# Nanobody design against a copper-binding protein from Ideonella

Our target is a copper-binding protein from Ideonella, or possibly one domain of it: MHVLPRRHLIQATGGSLALLACGLSLAHGSQLGDLTLDHPYAIPSAPGTTEGFAYLRLLRNSGRQTDRLLGGHTPVASAVLIQQREAQTWRSVDGLPIAAQSELPLRHDGAWRLSLQGLKAPLQAGDRFPLTLRFERSGSIELRVWVQQPRHTAA

Our starting nanobody, numbered sequentially along its chain: QVQLQESGGGLVQAGGSLRLSCAGSGRTSSIYPWAWFRQAPGKEREFVSSIFWDDGSTVYRDSVKGRFTIARDNAANAVYLQMNSLKPEDTAVYYCAADLYGGVSLYWGQGTQVTVSS

Folding the sequences together gives this model.
Amino acid sequence: MHVLPRRHLIQATGGSLALLACGLSLAHGSQLGDLTLDHPYAIPSAPGTTEGFAYLRLLRNSGRQTDRLLGGHTPVASAVLIQQREAQTWRSVDGLPIAAQSELPLRHDGAWRLSLQGLKAPLQAGDRFPLTLRFERSGSIELRVWVQQPRHTAA
Amino acid sequence: QVQLQESGGGLVQAGGSLRLSCAGSGRTSSIYPWAWFRQAPGKEREFVSSIFWDDGSTVYRDSVKGRFTIARDNAANAVYLQMNSLKPEDTAVYYCAADLYGGVSLYWGQGTQVTVSS
């Protein structure tokens, strides 16, 4: 009789390896219910300003109902405003709808941005910071935002 | 639900001082960072100053740094903005805002008018 239950040892090691793999795969994109939040980033802030901006390469809603970004929070700033480009200026809005079965770019050269008001310190290339976003249907998610130069040459 | 009420605005000559107050009600526990914004006619609302509840750190827009001081009174559930060396360009409606538990929405007060005459 030589059947040792290796499952107890494999379960402990297998769980640890699975957690490590999941943590690494979340570094570039995140999933929240039917939403995919791809590549959260920010750009370096201008000297002498307390305002910064955060973006997503893409926000996808693969669900069957419209969802809505309601707001956000970050410990590096006093407030997060959702802003829509209006002609040659920006207007703060109460929410950003994401239609069912659609994709919405929130890039630095697009029609939407997240304005970080009252930064504690300037955003510098290479910085990383947490940003929590709240959605009406899907709930909340904490993203790790990377501060980097905008990618105009990425095609 | 949180309600914010600003007070302390008025008319003052350049070089003068005012103290704005923002009182919170509805929830007696701390409101995460409290901020002052201001809006002059025809302009966008702009950030002025804030105080973080958790570590007490403060932020000031560059144009008010050294002239304005933000402070918090936890017992009164209030935040104050001491405005010294006022200039005509400080003329605006001043709004108090608070971010509650990661910003489902910012809560805004009704605003208080500050007018600085030259």
């Amino acid at each position: 009789m030589h059947v040792l239950p290796r499952r107890h040892l494999i379960q402990a090691t297998g769980g640890s390896l699975a957690l490590l793999a999941c943590g690494l795969s979340l570094a570039h994109g995140s999933q929240l219910g039917d939403l995919t939040l791809d590549h959260p980033y920010a750009i370096p802030s201008a000297p002498g300003t307390t305002e910064g901006f955060a973006y997503l390469r893409l926000l996808r809603n693969s669900g069957r109902q419209t969802d809505r970004l309601l707001g956000g929070h970050t410990p590096v700033a006093s407030a997060v405003l959702i802003q829509q480009r209006e002609a040659q200026t920006w207007r703060s809005v109460d929410g950003l709808p994401i239609a069912a079965q659609s994709e919405l770019p929130l890039r630095h050269d697009g029609a939407w941005r997240l304005s970080l008001q009252g930064l504690k310190a300037p955003l510098q290339a290479g910085d990383r910071f947490p940003l929590t976003l709240r959605f009406e249907r899907s709930g909340s998610i904490e993203l790790r935002v990377w501060v980097q130069q905008p990618r105009h040459t990425a095609a | 639900q949180v309600q914010l009420q600003e007070s302390g605005g008025g008319l003052v000559q350049a070089g003068g001082s005012l103290r704005l107050s923002c009182a919170g009600s509805g929830r007696t526990s701390s409101i995460y960072p409290w901020a002052w914004f201001r809006q002059a006619p025809g302009k966008e609302r702009e950030f002025v100053s804030s105080i973080f509840w958790d570590d007490g750190s403060t932020v000031y827009r560059d144009s008010v740094k050294g002239r304005f001081t933000i402070a918090r009174d936890n017992a009164a559930n209030a935040v104050y903005l001491q405005m010294n060396s006022l200039k005509p360009e400080d003329t605006a409606v001043y709004y108090c805002a608070a971010d509650l538990y990661g910003g489902v929405s910012l809560y805004w007060g009704q605003g208080t008018q500050v007018t600085v005459s030259s």

Every structure here, and every verdict on whether binding rises, falls or holds, comes from computation rather than measurement.

## CDR2 and the neighboring loops

We begin with Phe52Thr and Val59Asn, both in the binder's CDR2. Phe52 lies against the target's Ala77, Ser78 and Lys120, and Val59 against its Thr50, Gly118 and Leu119. Should these swaps be made, recognition of the target is predicted to deteriorate sharply. No reliable binding arrangement emerges. Trading nonpolar side chains for polar ones plausibly strips away needed packing, though we cannot divide the blame. The starting sequence remains our working design.

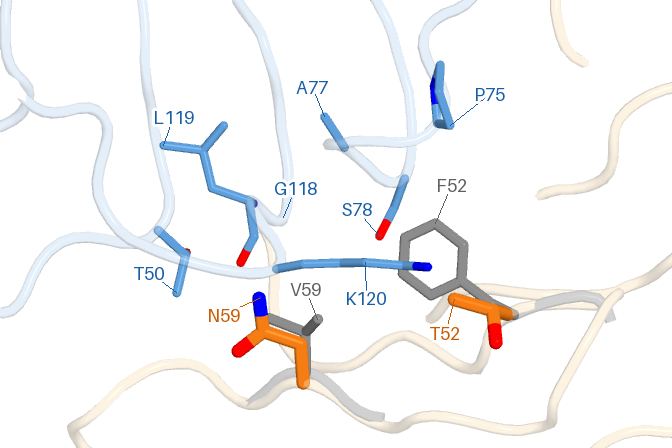
Phe52Thr and Val59Asn laid onto the earlier pose near the target's Thr50, Ala77, Ser78, Gly118, Leu119 and Lys120, with old side chains gray, new ones orange and target residues blue. Only one of the repeated predictions is pictured each time, with dashes for its possible hydrogen bonds; some don't hold up in repeat predictions, and the text doesn't count them.

The next candidate pairs Phe52Leu with Pro33Ile in CDR1, where the proline, like Phe52, rests on the target's Ser78. With these swaps, the modelled complex seems more loosely bound. The nanobody sits differently: Ile33 meets the target's Trp146, while Leu52 only grazes Arg57 and Gln148. Both replacements are nonpolar, so shape probably matters here too. We keep neither.

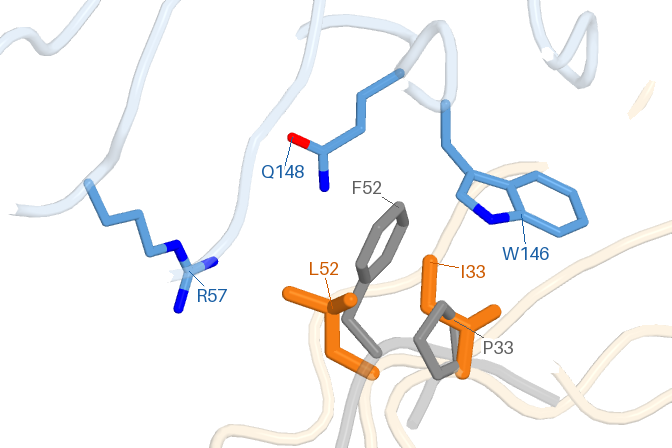
Phe52Leu and Pro33Ile, with the old binder laid onto the new pose beside the target's Arg57, Trp146 and Gln148.

Now take Phe52Tyr, which adds a hydroxyl to the ring over the target's Ala77 and Ser78, together with Val104Thr in CDR3, where valine leans on the target's Arg134. Summary for the pair: a large predicted setback. The model finds no convincing placement. Each swap introduces a hydroxyl that may be costly to bury without a partner, and either could be responsible. The working design stands.

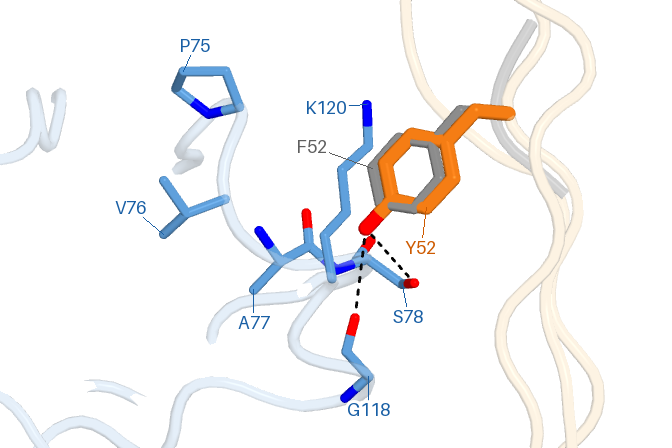
Phe52Tyr beside the target's Pro75, Val76, Ala77, Ser78, Gly118 and Lys120.

Then comes Pro33Ala alone, removing the proline ring that touches the target's Ser78. Should this swap be made, recognition is predicted to improve greatly. Alanine keeps that contact, and its neighbors gain others. The binder's Tyr32 now packs against the target's Pro75 and hydrogen-bonds to its backbone, while the binder's Asp99 settles against Ser78. A smaller residue with a less constrained backbone probably lets the loops seat better. This becomes the working design.

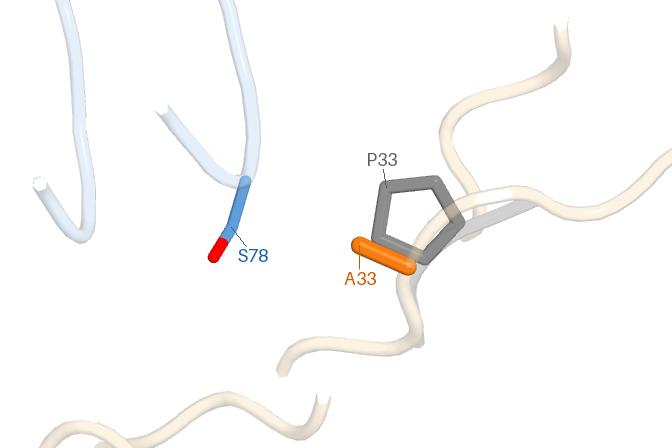
Pro33Ala next to the target's Ser78.

## CDR3 and the surface around the target's His73

Ser105Gly removes a CDR3 side chain from a residue that hydrogen-bonds to the backbone of the target's Leu70. With this swap, the predicted complex seems about as tightly bound. Glycine makes no lasting contact, which suggests the bond is worth little, perhaps because water can replace it. We stay with serine.

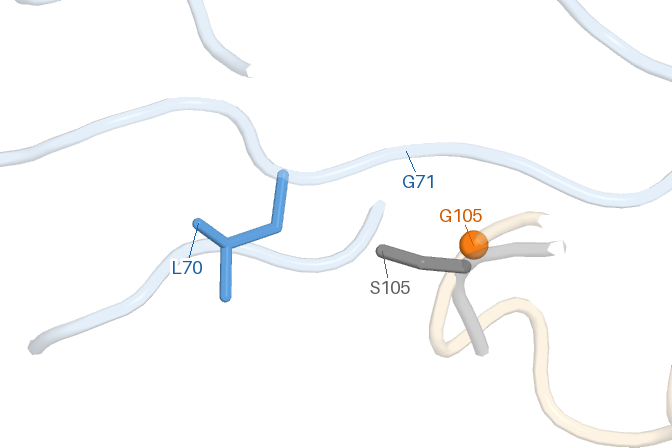
Ser105Gly near the target's Leu70 and Gly71.

Also in CDR3, we try Asp99Ser with Gly102Ala. Asp99 hydrogen-bonds to the target's His73 and touches Ser78, while Gly102 only brushes His73 and Thr132. Summary for these swaps: a predicted improvement. Ser99 bonds to the backbone of Ser78, and Ala102 remains in faint contact with His73. The binder's Tyr32 gives up Pro75 for hydrogen bonds to the target's backbone at Thr74 and Ala77, and the backbone of the binder's Tyr101 bonds to His73.

A small, neutral serine may be easier to bury than aspartate, and alanine may steady the loop, but we cannot separate their contributions. Both join the working design.

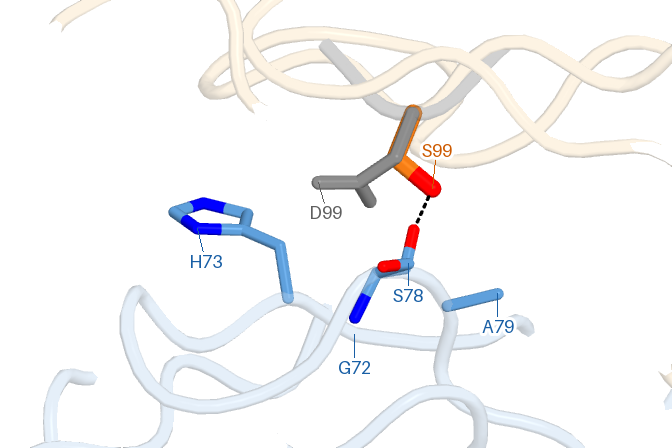
Asp99Ser among the target's Gly72, His73, Ser78 and Ala79.

The following candidate combines Tyr32Asn in CDR1 with Ser57Trp in CDR2. Besides making those backbone bonds, Tyr32 packs against the target's His73 and Thr74, whereas Ser57 hardly reaches Lys120. Should both swaps be made, we expect recognition to deteriorate. Trp57 does lie against Lys120, but Asn32 merely skims Ala77 and Ser78. Losing the tyrosine's ring and reach is a likely cost, although the tryptophan could contribute. We leave both behind.

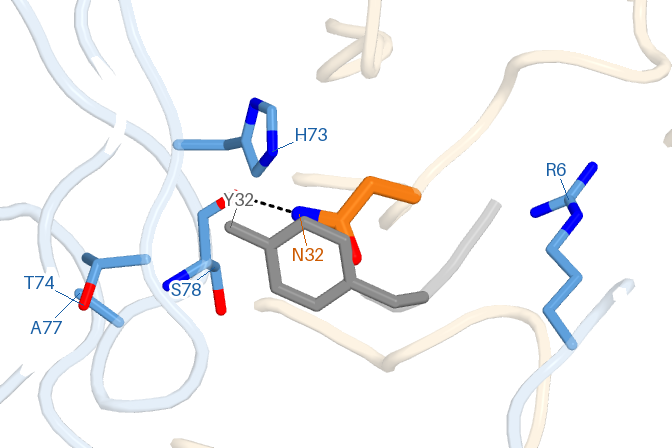
Tyr32Asn with the target's Arg6, His73, Thr74, Ala77 and Ser78.

Gly103Arg puts a long, charged side chain on a CDR3 residue whose backbone hydrogen-bonds to the target's Arg134. With this swap, the computed complex seems about as tightly bound. That bond survives, though the one from the binder's Tyr101 to His73 is lost. A contact made through the backbone can presumably tolerate a different side chain. The working design keeps glycine.

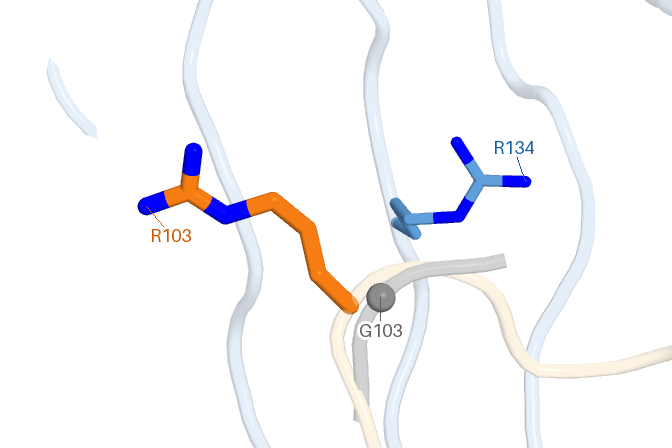
Gly103Arg beside the target's Arg134.

Next we make two CDR3 leucines aromatic, with Leu100Tyr and Leu106Phe. Leu100 scarcely touches the target's His73, and Leu106 rests on Ala79. Summary for this candidate: a major predicted setback. Phe106 reaches both Ala79 and Leu81, but Tyr100 finds no stable partner. The binder's Tyr32 and Val59 gain some packing, while its Phe47 loses the target's Gln117, its Tyr101 loses the bond to His73, and its Ser105 leaves Gly72. The added bulk may displace the loop, and we adopt neither swap.

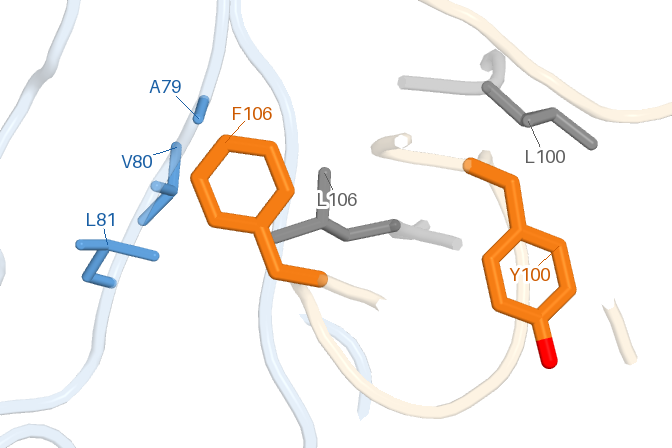
Leu106Phe and Leu100Tyr, shown with the target's Ala79, Val80 and Leu81.

We return to CDR3 position 105 with Ser105Arg. In the current working design, this serine sits against the target's Gly72. Should the swap be made, modelled recognition deteriorates. Arginine holds no steady contact. The binder's Val59 gains the target's Leu119, but hydrogen bonds from its Tyr32 to Thr74 and its Gly103 to Arg134 disappear. Since glycine was tolerated earlier, the trouble is probably arginine's size or its charge near Arg134. Serine stays.

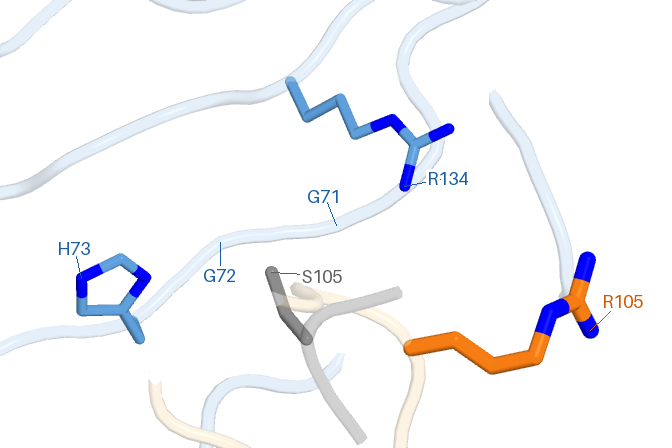
Ser105Arg near the target's Gly71, Gly72, His73 and Arg134.

Ser99Gln lengthens the CDR3 residue that bonds to the backbone of the target's Ser78. With this swap, the predicted complex seems more loosely bound. Yet glutamine bonds to the target's backbone at Gly72 and Val80 and packs against His73, Ser78 and Ala79, and the binder's Ser105 gains a bond to Gly72. These contacts do not explain the result, though fitting in a longer polar side chain may carry a cost. We retain Ser99.

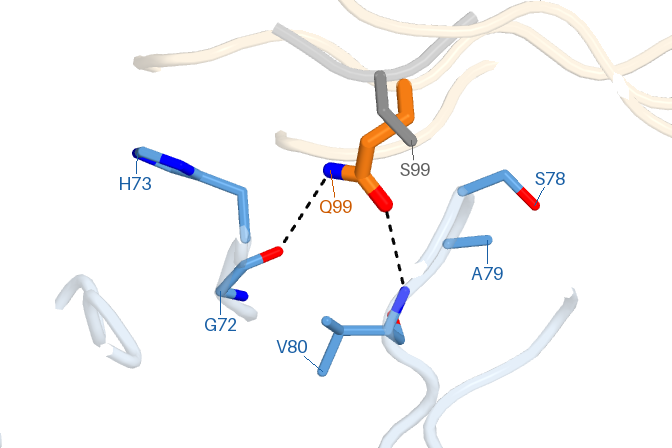
Ser99Gln among the target's Gly72, His73, Ser78, Ala79 and Val80.

## The aromatic contacts and their surroundings

Our next candidate carries Tyr32Gln and Val59Ile. Tyr32 in CDR1 engages the target's His73, Thr74 and Ala77, while Val59 in CDR2 now touches Thr50 and Gly118. Summary for the two swaps: a predicted setback. Gln32 still packs against His73 and bonds to it and to the Thr74 backbone, but loses Ala77. Ile59 extends to Leu119 and Lys120, and the binder's Ser105 loses Gly72. Hydrogen bonding may be a poor substitute for a ring at position 32. The working design is unchanged.

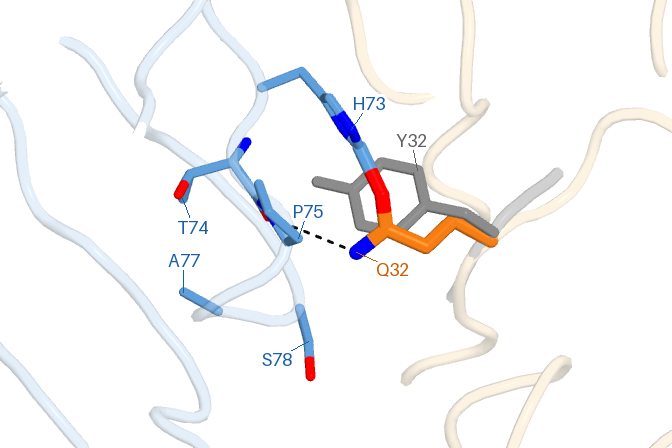
Tyr32Gln beside the target's His73, Thr74, Pro75, Ala77 and Ser78.

Now we examine Phe52Leu by itself, replacing the CDR2 ring that covers the target's Ala77, Ser78 and Lys120. Should this swap be made, recognition is expected to deteriorate. Leucine retains only a glancing contact with Lys120, and the binder's Asp55 loses its salt bridge to that lysine. The binder's Tyr101 bond to His73 and Ser105 contact with Gly72 also go. Its Tyr32 gains Ser78, and its framework Glu44 bonds to the target's Thr89 and Trp90, apparently without compensating. Leucine probably cannot fill the space that the flat ring occupies, so we keep phenylalanine.

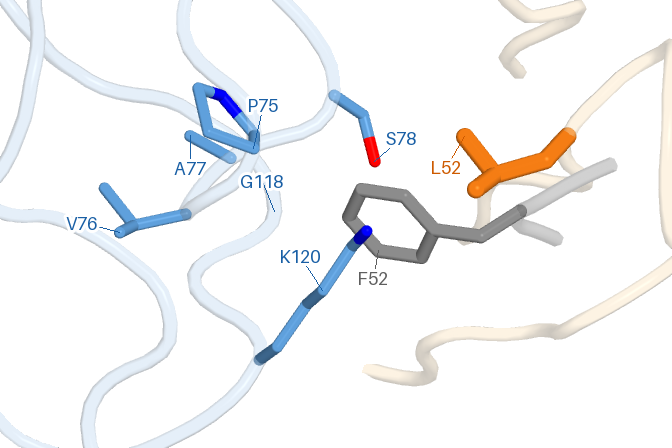
Phe52Leu beside the target's Pro75, Val76, Ala77, Ser78, Gly118 and Lys120.

Tyr32Trp in CDR1 and Tyr101Glu in CDR3 replace two tyrosines that lie against the target's His73. The first also bonds to Thr74 and Ala77, and the second bonds to His73 through its backbone. With these swaps, the modelled complex seems about as tightly bound. Those hydrogen bonds vanish, but Trp32 packs against His73 and Pro75, and Glu101 still touches His73. The binder's Val104 gains the target's Gly72, His73 and Thr132, while its Ser105 loses Gly72. New packing may offset the lost bonds, or the swaps may offset each other. Neither is carried forward.

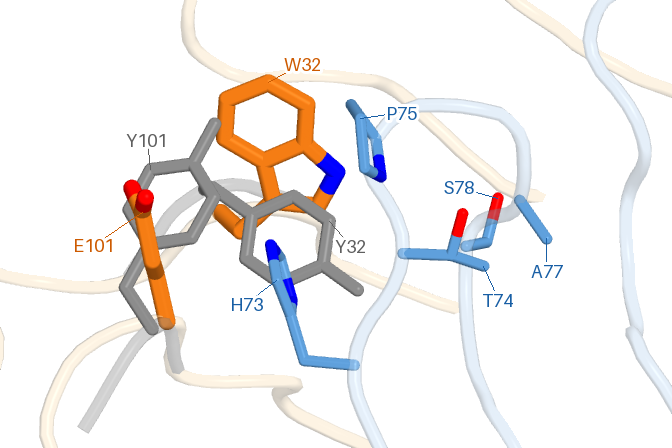
Tyr32Trp and Tyr101Glu with the target's His73, Thr74, Pro75, Ala77 and Ser78.

Consider next Ser50Glu with Tyr101Phe. Ser50 in CDR2 hydrogen-bonds to the target's Ser78, and Tyr101, as we have seen, engages His73. Summary for this pairing: a severe predicted setback, with no dependable model of the complex. Phenylalanine preserves the ring and backbone that Tyr101 uses, so suspicion falls on glutamate, which may be too long and charged for the space by Ser78. That remains an inference, and we keep the working design.

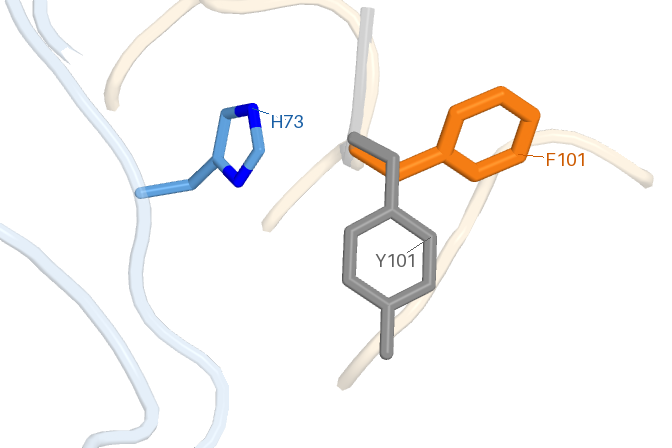
Tyr101Phe laid onto the earlier pose beside the target's His73.

Val59Ile, this time alone, adds a carbon to the CDR2 side chain that meets the target's Thr50 and Gly118. Should it be made, predicted recognition continues essentially unaltered. Isoleucine keeps those contacts and adds Leu119, so there seems to be room but little to gain. This also points to Tyr32Gln as the likelier cause of the earlier paired setback. Valine stays.

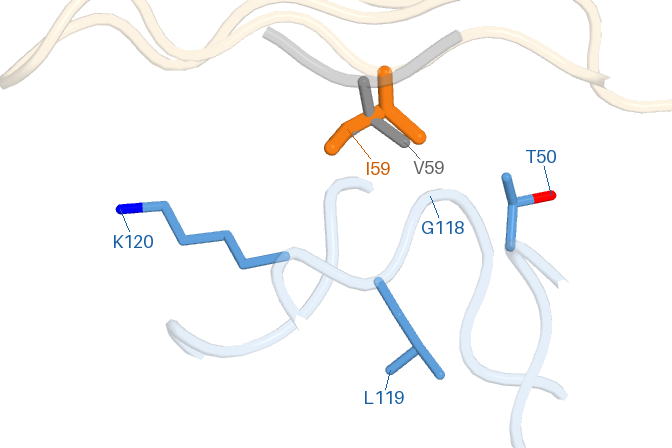
Val59Ile beside the target's Thr50, Gly118, Leu119 and Lys120.

Phe52Pro and Ala102Pro bring proline into CDR2 and CDR3. Phe52 covers the target's Ala77, Ser78 and Lys120, while Ala102 only brushes His73. With these swaps, the computed complex seems far more loosely bound. The nanobody shifts, and neither proline keeps a steady contact. The binder's Tyr32 loses its bonds to Thr74 and Ala77, and its Asp55 loses the salt bridge to Lys120. Removing the aromatic ring and constraining the loops could both contribute. We take neither swap.

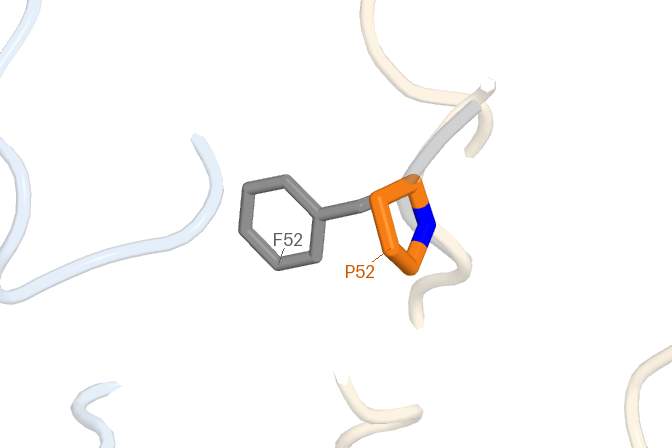
Phe52Pro, with the old binder laid onto the new pose and no target residue close enough to draw.

## The interface as a whole

The best design overall carries Pro33Ala, Asp99Ser and Gly102Ala. It has a confidently modelled interface and is predicted to bind far better than the starting nanobody.

Its sequence is: QVQLQESGGGLVQAGGSLRLSCAGSGRTSSIYAWAWFRQAPGKEREFVSSIFWDDGSTVYRDSVKGRFTIARDNAANAVYLQMNSLKPEDTAVYYCAASLYAGVSLYWGQGTQVTVSS

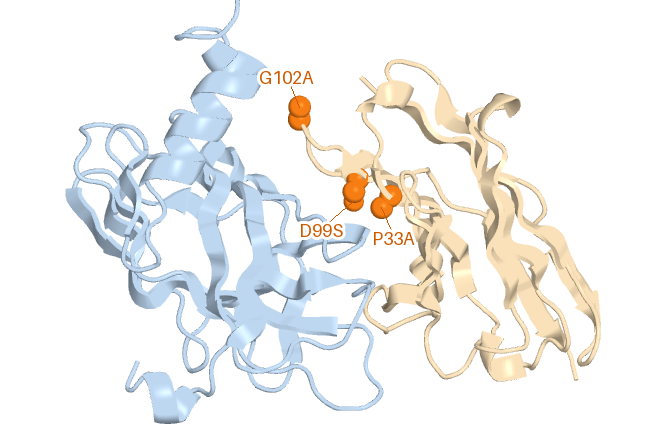
The whole final complex, with the target pale blue, the binder pale orange and the side chains that differ from the start as orange spheres.

So what does this target want? Around its Ser78, the predictions favor small binder side chains: alanine at position 33, the clearest single gain, and serines that hydrogen-bond at 50 and 99. The gain from Ser99 comes paired with Ala102.

Beside these, they favor aromatic rings. Phe52 covers the target's Ala77, Ser78 and Lys120, with the binder's Asp55 pairing with that lysine, and every candidate that replaces this phenylalanine is predicted to bind less well. Against the target's His73, position 32 appears to suit tyrosine, or perhaps tryptophan, better than a polar amide.

Nonpolar binder residues complete the surface: framework Phe37 and Phe47 at the target's Gln117, valine or isoleucine at 59 over Thr50 and Gly118, and Leu106 on Ala79. The binder's positions 101 and 103 bond through their backbones and seem more forgiving.

The predictions argue against a long side chain at binder position 99, leucine at 52 and arginine at 105. Less certainly, because the swaps come in pairs, they discourage glutamate at 50, extra bulk at 100 and 106, and proline at 52 and 102. They favor a snug fit that preserves the existing contacts over larger side chains that simply touch more of the target.